User: The target is a DUF1476 domain-containing protein from Polymorphobacter: MTTFDEREAGFEAKFTHDADVEFRIVARANKLLGTWAAGKLGMTPEASEDYARTVVHAEFEKAGHQGVFDKIFSDLAVRGIGISAADVRAAMDATQAEARHQIMDVA

The starting binder is an antibody Fv: VH: EVQLLESGPELVRLGASVKVSCKASGYFSINNYMYWVKQSHGKSLEWIGYINAFDGQTSYNQKFKGKATLTVDKSSSTAFMHLNSLTSEDSAVYYCARYDSDDDDDEENMYWGQGTSVTVSS VL: DIVMTQAAPSVPVTPGESVSISCRSSKSLLDLSGKGQLYWFLQRPGQSPQLLIYRASNRYSGVPDRFSGSGSGTAFTLRISKVEAEDVGVYYCMQALLLPATFGGGTKLDVK

Backbone model:
Amino acid sequence: MTTFDEREAGFEAKFTHDADVEFRIVARANKLLGTWAAGKLGMTPEASEDYARTVVHAEFEKAGHQGVFDKIFSDLAVRGIGISAADVRAAMDATQAEARHQIMDVA
Amino acid sequence: EVQLLESGPELVRLGASVKVSCKASGYFSINNYMYWVKQSHGKSLEWIGYINAFDGQTSYNQKFKGKATLTVDKSSSTAFMHLNSLTSEDSAVYYCARYDSDDDDDEENMYWGQGTSVTVSS
Amino acid sequence: DIVMTQAAPSVPVTPGESVSISCRSSKSLLDLSGKGQLYWFLQRPGQSPQLLIYRASNRYSGVPDRFSGSGSGTAFTLRISKVEAEDVGVYYCMQALLLPATFGGGTKLDVK
Repeated sequence: MTTFDEREAGFEAKFTHDADVEFRIVARANKLLGTWAAGKLGMTPEASEDYARTVVHAEFEKAGHQGVFDKIFSDLAVRGIGISAADVRAAMDATQAEARHQIMDVA
Repeated sequence: EVQLLESGPELVRLGASVKVSCKASGYFSINNYMYWVKQSHGKSLEWIGYINAFDGQTSYNQKFKGKATLTVDKSSSTAFMHLNSLTSEDSAVYYCARYDSDDDDDEENMYWGQGTSVTVSS
Repeated sequence: DIVMTQAAPSVPVTPGESVSISCRSSKSLLDLSGKGQLYWFLQRPGQSPQLLIYRASNRYSGVPDRFSGSGSGTAFTLRISKVEAEDVGVYYCMQALLLPATFGGGTKLDVK
């Protein structure tokens, strides 16, 4: 039986680890999504890397991934790319699933 | 440190094929890109295409689609460019190049092979 | 394709003087992150190209501070202050915004 302090430390370590994993999944997903959008925009790999960073950073602007959606949809719309809001949300779902697979498959 | 070593000069006949290799030494990261560039004598540089060395995804300049095929052999850390149906217009120096960026401070690293001279003779 | 134009095919210069090399693009190179996706290379005789400037104004590692890049949108300049004999070669601009990446025709620096 763990002491109270040991049990509390164990809970905090697990909570920190789970949060780190989820953070890495979200960051990976947003990089994949940025790469997807950069492809729609016809960008070179150099420009795509810069763009994907802006998508990763957009995650911290609003709750619930809304910052990422707003950025991607706006950027595509400004360039006249015929991608609907539903298509962007589908890409967000797909890249989240792929990112989770990539991170968890290594474990 | 990353180094790119290309295969040696090629003298080939009209209508033949050639395969240029580019061996990378040093660290391979996920989502690294190997570019290929053509430089004809007395002319500027032309981007041919790239291959993502990790997953094999390619993109080609439309001018070279059907002419060039890019592949990678992960076990040997070697990228290849295959040129088919050679004509005199294919005589050039061909470079491989790798572009890396560092997420920490927005710095860029770029590495070039020494170039492979391809001469197409009649 | 984005056309890159270097109007001067060569520029004579005396060692110790400053020189500017111009590059224009047929389309704005300002990307969605606010960066101009314009690169400068030097190709010395018999050598591979080497990167000098990335994203319009950033010096590549190891490049002397006498090299600087400026410009935005469609007009870009590479400036070389206090030119040295080793600066001889052909200078190319390249856009890396949209596929396919494209190069200017080059400007040869004739160091007298």

Where do they meet?

Expert: The site centers on a target loop, Gly42 to Thr44, and the following helix. VH tyrosines surround target Pro45 and Glu46, while VL hydrogen-bonds to the loop and forms salt bridges with target Asp50. Numbering is sequential along each chain; binder residues are marked VH or VL, and unmarked residues are the target's. All structures and binding outcomes here are computational estimates, not measurements.

User: What happens in the first trial, VH Y35A with VL L32R?

Expert: The pair is predicted to weaken binding greatly. VH Tyr35 lies against Pro45 and hydrogen-bonds to Glu46, while VL Leu32 rests on Tyr51 and Asp75. The variant cannot be placed reliably, so blaming the lost ring or the added charge is only inference.

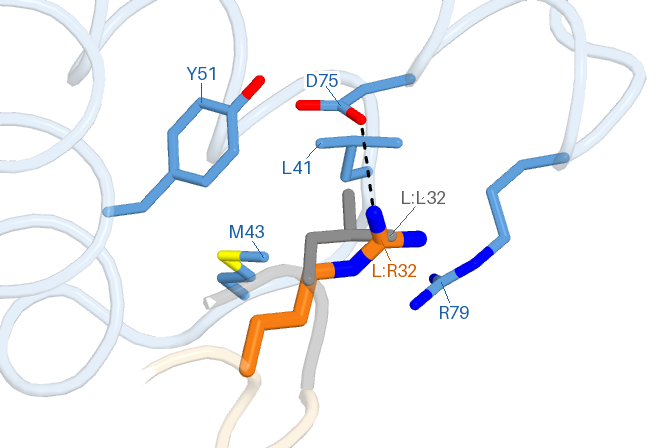
VL L32R near target Tyr51 and Asp75, with the old side chain gray, the new one orange and target residues blue. Each close-up shows one of several predicted models, with close polar atoms joined by dashes; the text counts only contacts that most of the models share.

User: What about VL Y39H with VL L98H?

Expert: The calculation disfavors it. The smaller VL His39 only grazes Glu46, where tyrosine sits snugly, and VL His98 stays as peripheral to the loop as leucine. Looser packing at Glu46, and between VL Arg55 and Asp50, may be the cost.

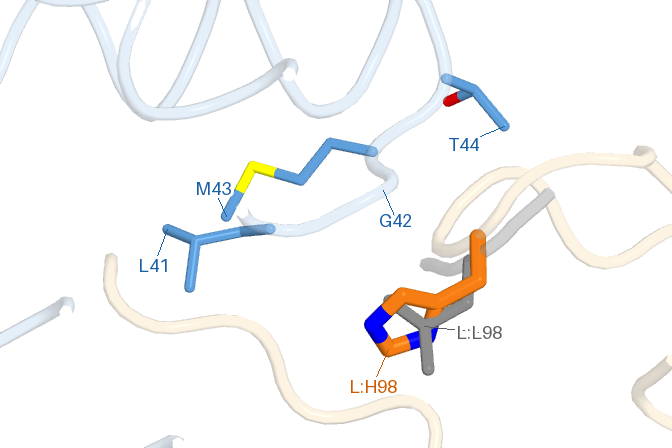
VL L98H beside target Leu41 to Thr44.

User: And VH S101R with VL A96G?

Expert: Predicted binding is essentially unchanged. VH Arg101 trades serine's hydrogen bond to Arg53 for a salt bridge with Asp50, but lies against the likewise positive Arg53. VL Gly96 keeps the backbone hydrogen bond to Thr44 and loses alanine's contact with Glu46. Gains and losses may cancel, and neither substitution is kept.

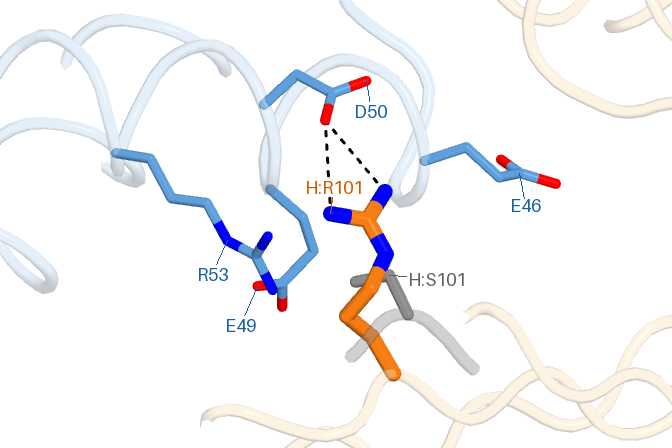
VH S101R with target Glu49, Asp50 and Arg53.

User: Suppose VL A96G comes with VH Y99W instead?

Expert: The calculation has no clear preference, so the start stays. VH Trp99 meets Glu46 as tyrosine does, while VL Gly96 and VH Tyr35 give up packing against that glutamate.

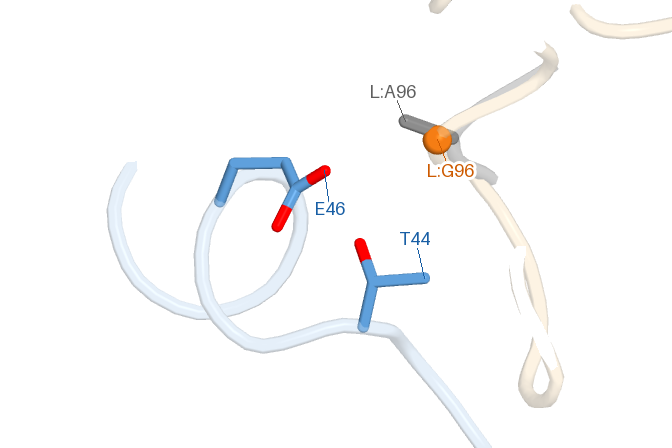
VL A96G beside target Thr44 and Glu46.

User: How do VH Y33Q and VH Y50D fare?

Expert: This variant is predicted to bind more weakly. Both positions still reach Pro45, but aromatic faces generally suit proline's ring, and an amide and a carboxylate are probably poorer partners.

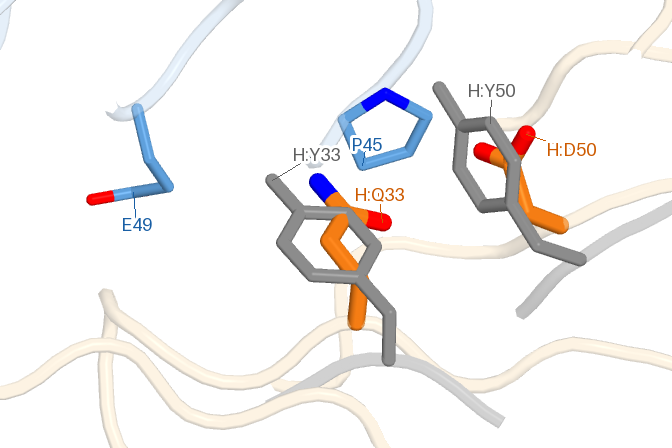
VH Y33Q and VH Y50D with target Pro45 and Glu49.

User: What do VH N31L and VL L98V do?

Expert: They are predicted to weaken binding. Originally, VH Asn31 only skims Lys31 and Glu49, and VL Leu98 the loop. With no dependable model of the new complex, the contacts leave this unexplained.

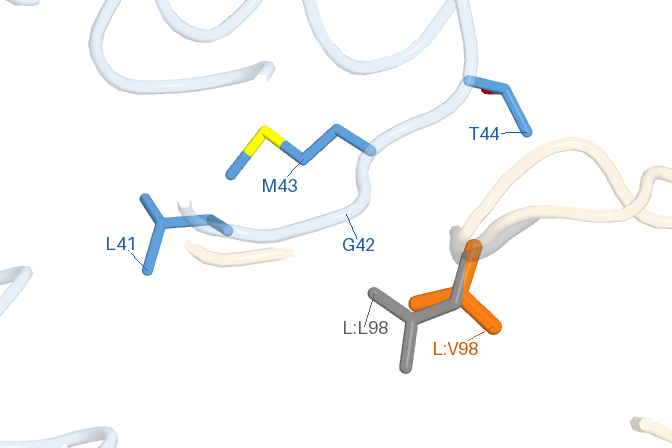
VL L98V next to target Leu41 to Thr44.

User: And VH Y35F with VL A96M?

Expert: That is strongly disfavored by the calculation. Phenylalanine lacks the hydroxyl through which VH Tyr35 bonds to Glu46, and methionine may crowd the space VL Ala96 occupies beside Thr44 and Glu46. Both ideas are tentative, since the variant's placement is uncertain.

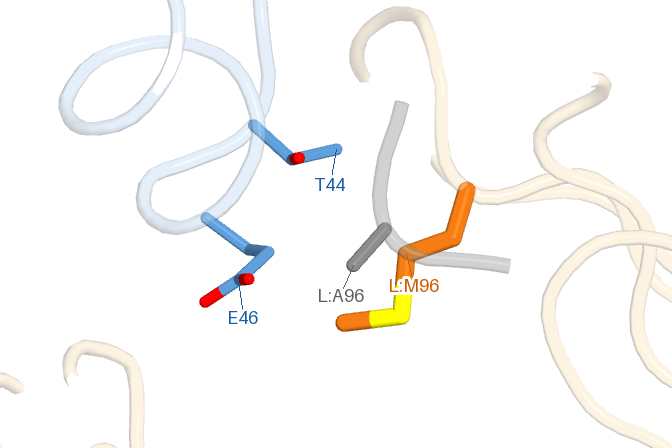
VL A96M near target Thr44 and Glu46.

User: What comes of VH D106T with VL L98E?

Expert: Weaker binding is predicted, leaving the start as the best design so far. VH Thr106 loses aspartate's faint contact with Arg53, and VL Glu98 remains marginal to the loop. Neighboring VL Leu97 loses its backbone hydrogen bond to Thr44, which may matter more.

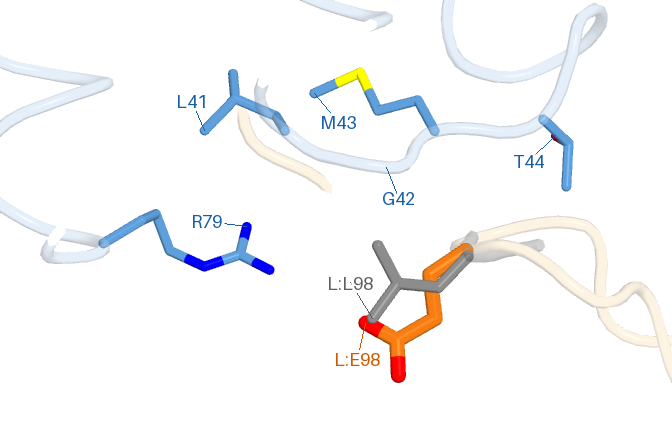
VL L98E with target Met43, Thr44 and Arg79.

User: How about VH S101R with VL R55K?

Expert: This pair is predicted to strengthen binding and becomes the best design so far. In place of serine's hydrogen bond to Arg53, VH Arg101 lies along Glu49 and Arg53 and forms a salt bridge with Asp50. VL Lys55 packs less against Asp50 but retains that salt bridge, without arginine's closeness to Arg53. Reduced repulsion there may let the new VH charge pay off, though neither substitution is tested alone.

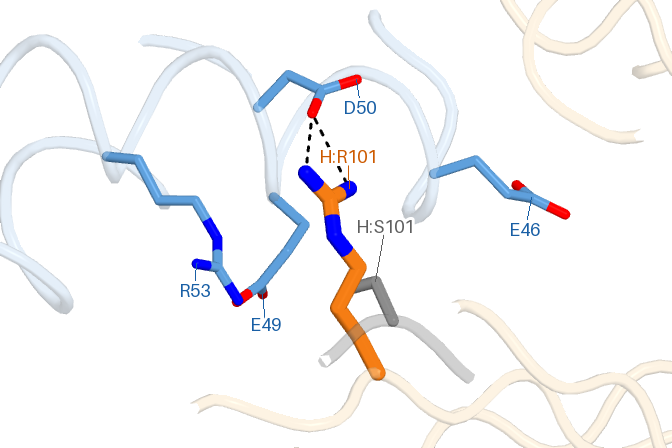
VH S101R among target Glu46, Glu49, Asp50 and Arg53.

User: On that background, what about VH M110Y with VL L98F?

Expert: The calculation favors them, and both carry forward. VH Met110 hardly reaches Glu46, whereas tyrosine presses against it and adds a hydrogen bond. VL Phe98 settles against Met43 and Arg79, where leucine only brushes the loop. Together these apparently outweigh losing a salt bridge from VH Asp103 to Lys31 and contact between VL Leu32 and Arg79.

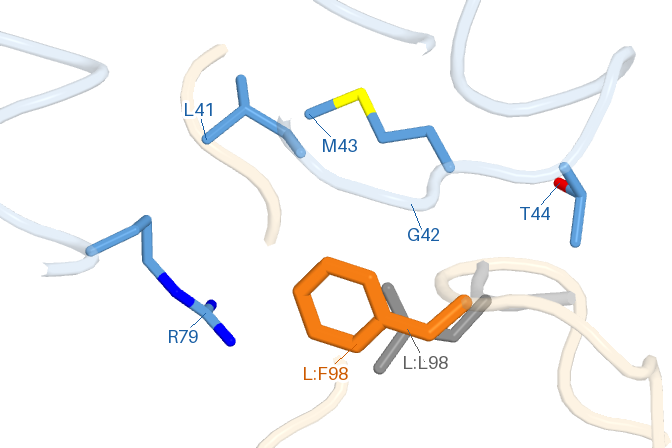
VL L98F with target Leu41 to Thr44 and Arg79.

User: What follows from VH Y99N with VH D106N?

Expert: Binding is predicted to weaken. In the best design so far, VH Asp106 has a salt bridge with Arg53, which neutral asparagine cannot keep. VH Asn99 still meets Glu46 but offers less surface than tyrosine. Either could contribute, as could lost packing of VH Arg101 against Glu49 and VL Lys35 against Asp50.

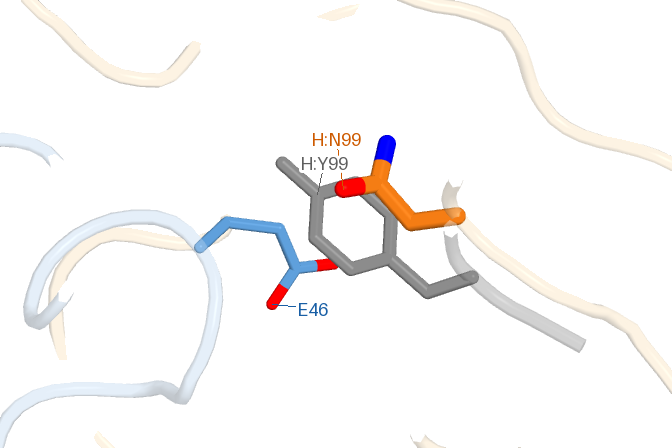
VH Y99N beside target Glu46.

User: And VH Y33F with VL L32F?

Expert: Predicted binding stays about level, so neither is retained. VH Phe33 preserves the Pro45 contact, suggesting the ring matters more than the hydroxyl. VL Phe32 reaches Met43 and Arg79 as well as Tyr51 and Asp75, without evident benefit to the pair.

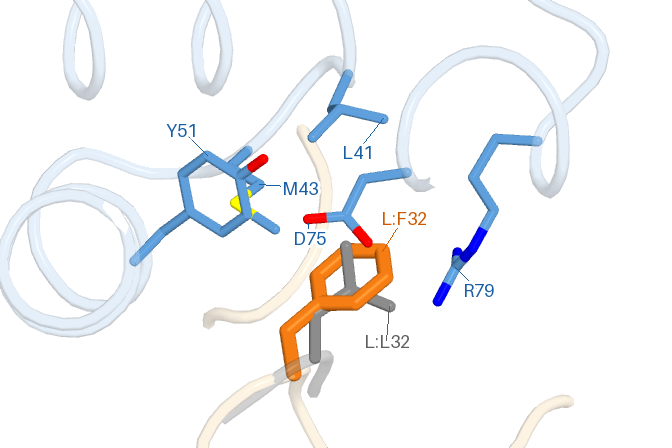
VL L32F among target Met43, Tyr51, Asp75 and Arg79.

User: What happens with VL A96H and VL L97M?

Expert: The variant is predicted to bind far more weakly. Both positions keep their backbone hydrogen bonds to Thr44, and VL Leu30 gains one to Arg79. However, VH Tyr110 loses its hydrogen bond to Glu46, VH Tyr35 its packing against Pro45, and VH Arg101 its packing against Glu49. The bulky histidine may be displacing VH from the helix, although methionine could share the blame.

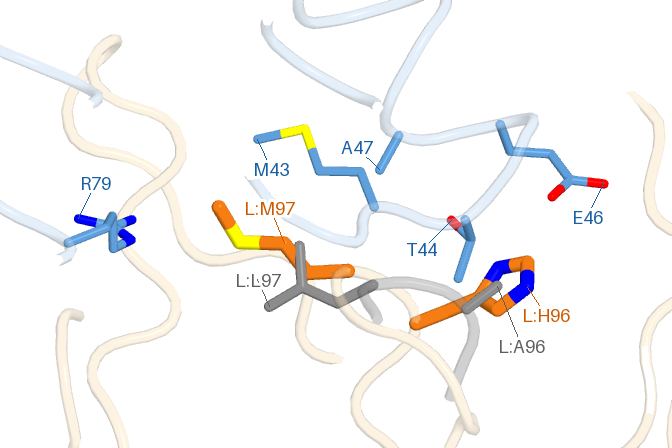
VL A96H and VL L97M near target Met43, Thr44 and Glu46.

User: What about VH Y99W with VL A101H?

Expert: Tighter binding is predicted, and both are kept. VH Trp99 extends tyrosine's Glu46 contact to Glu49, and VH Arg101 gains a salt bridge to Glu49. Where VL Ala101 scarcely meets Thr44, histidine fits against Thr44 and Glu46 and hydrogen-bonds to the latter. Tryptophan brings no net gain in its earlier pairing, so the benefit may depend on histidine or the changed surroundings.

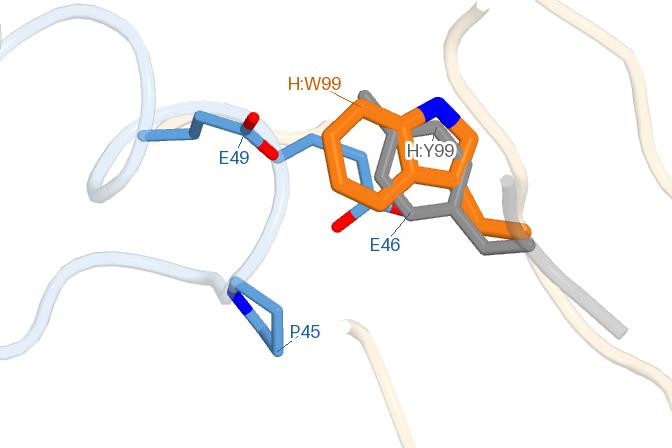
VH Y99W with target Pro45, Glu46 and Glu49.

User: Which design is best overall?

Expert: The one carrying VH Y99W, S101R and M110Y with VL R55K, L98F and A101H. It has a confidently modelled interface and is predicted to bind far more tightly than the start.

Its sequence is: VH: EVQLLESGPELVRLGASVKVSCKASGYFSINNYMYWVKQSHGKSLEWIGYINAFDGQTSYNQKFKGKATLTVDKSSSTAFMHLNSLTSEDSAVYYCARWDRDDDDDEENYYWGQGTSVTVSS VL: DIVMTQAAPSVPVTPGESVSISCRSSKSLLDLSGKGQLYWFLQRPGQSPQLLIYKASNRYSGVPDRFSGSGSGTAFTLRISKVEAEDVGVYYCMQALFLPHTFGGGTKLDVK

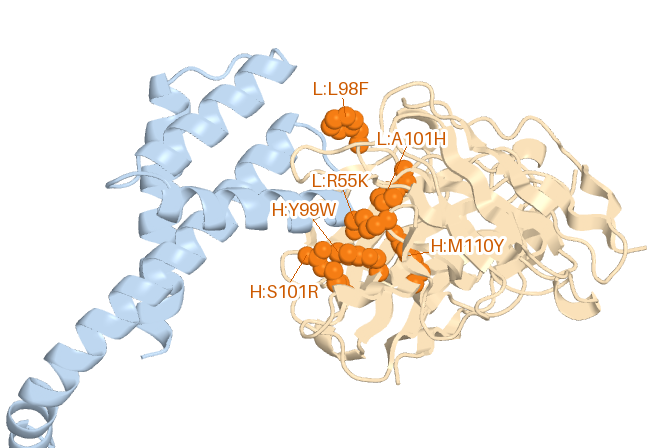
The whole final complex, with the target pale blue, the binder pale orange and side chains that differ from the start as orange spheres.

User: What does this target want from a binder?

Expert: The predictions favor aromatic rings around Pro45, at VH 33, 35 and 50, and a close enclosure for Glu46: hydrogen-bond donors at VH Tyr35, VH Tyr110 and VL His101, flanked by large rings at VH 99 and VL 39. They also favor matched charges, with VH Arg101 facing Glu49 and Asp50, VL Lys35 and VL Lys55 facing Asp50, and VH Asp106 facing Arg53. The target loop is held by backbone hydrogen bonds from VL 96, 97 and 99, with phenylalanine at VL 98 against Met43.

Because substitutions come in pairs, individual rules remain inferences. Still, the predictions argue against bulk at VL 96, removing the ring or hydroxyl of VH Tyr35, and exchanging interface tyrosines for smaller polar side chains.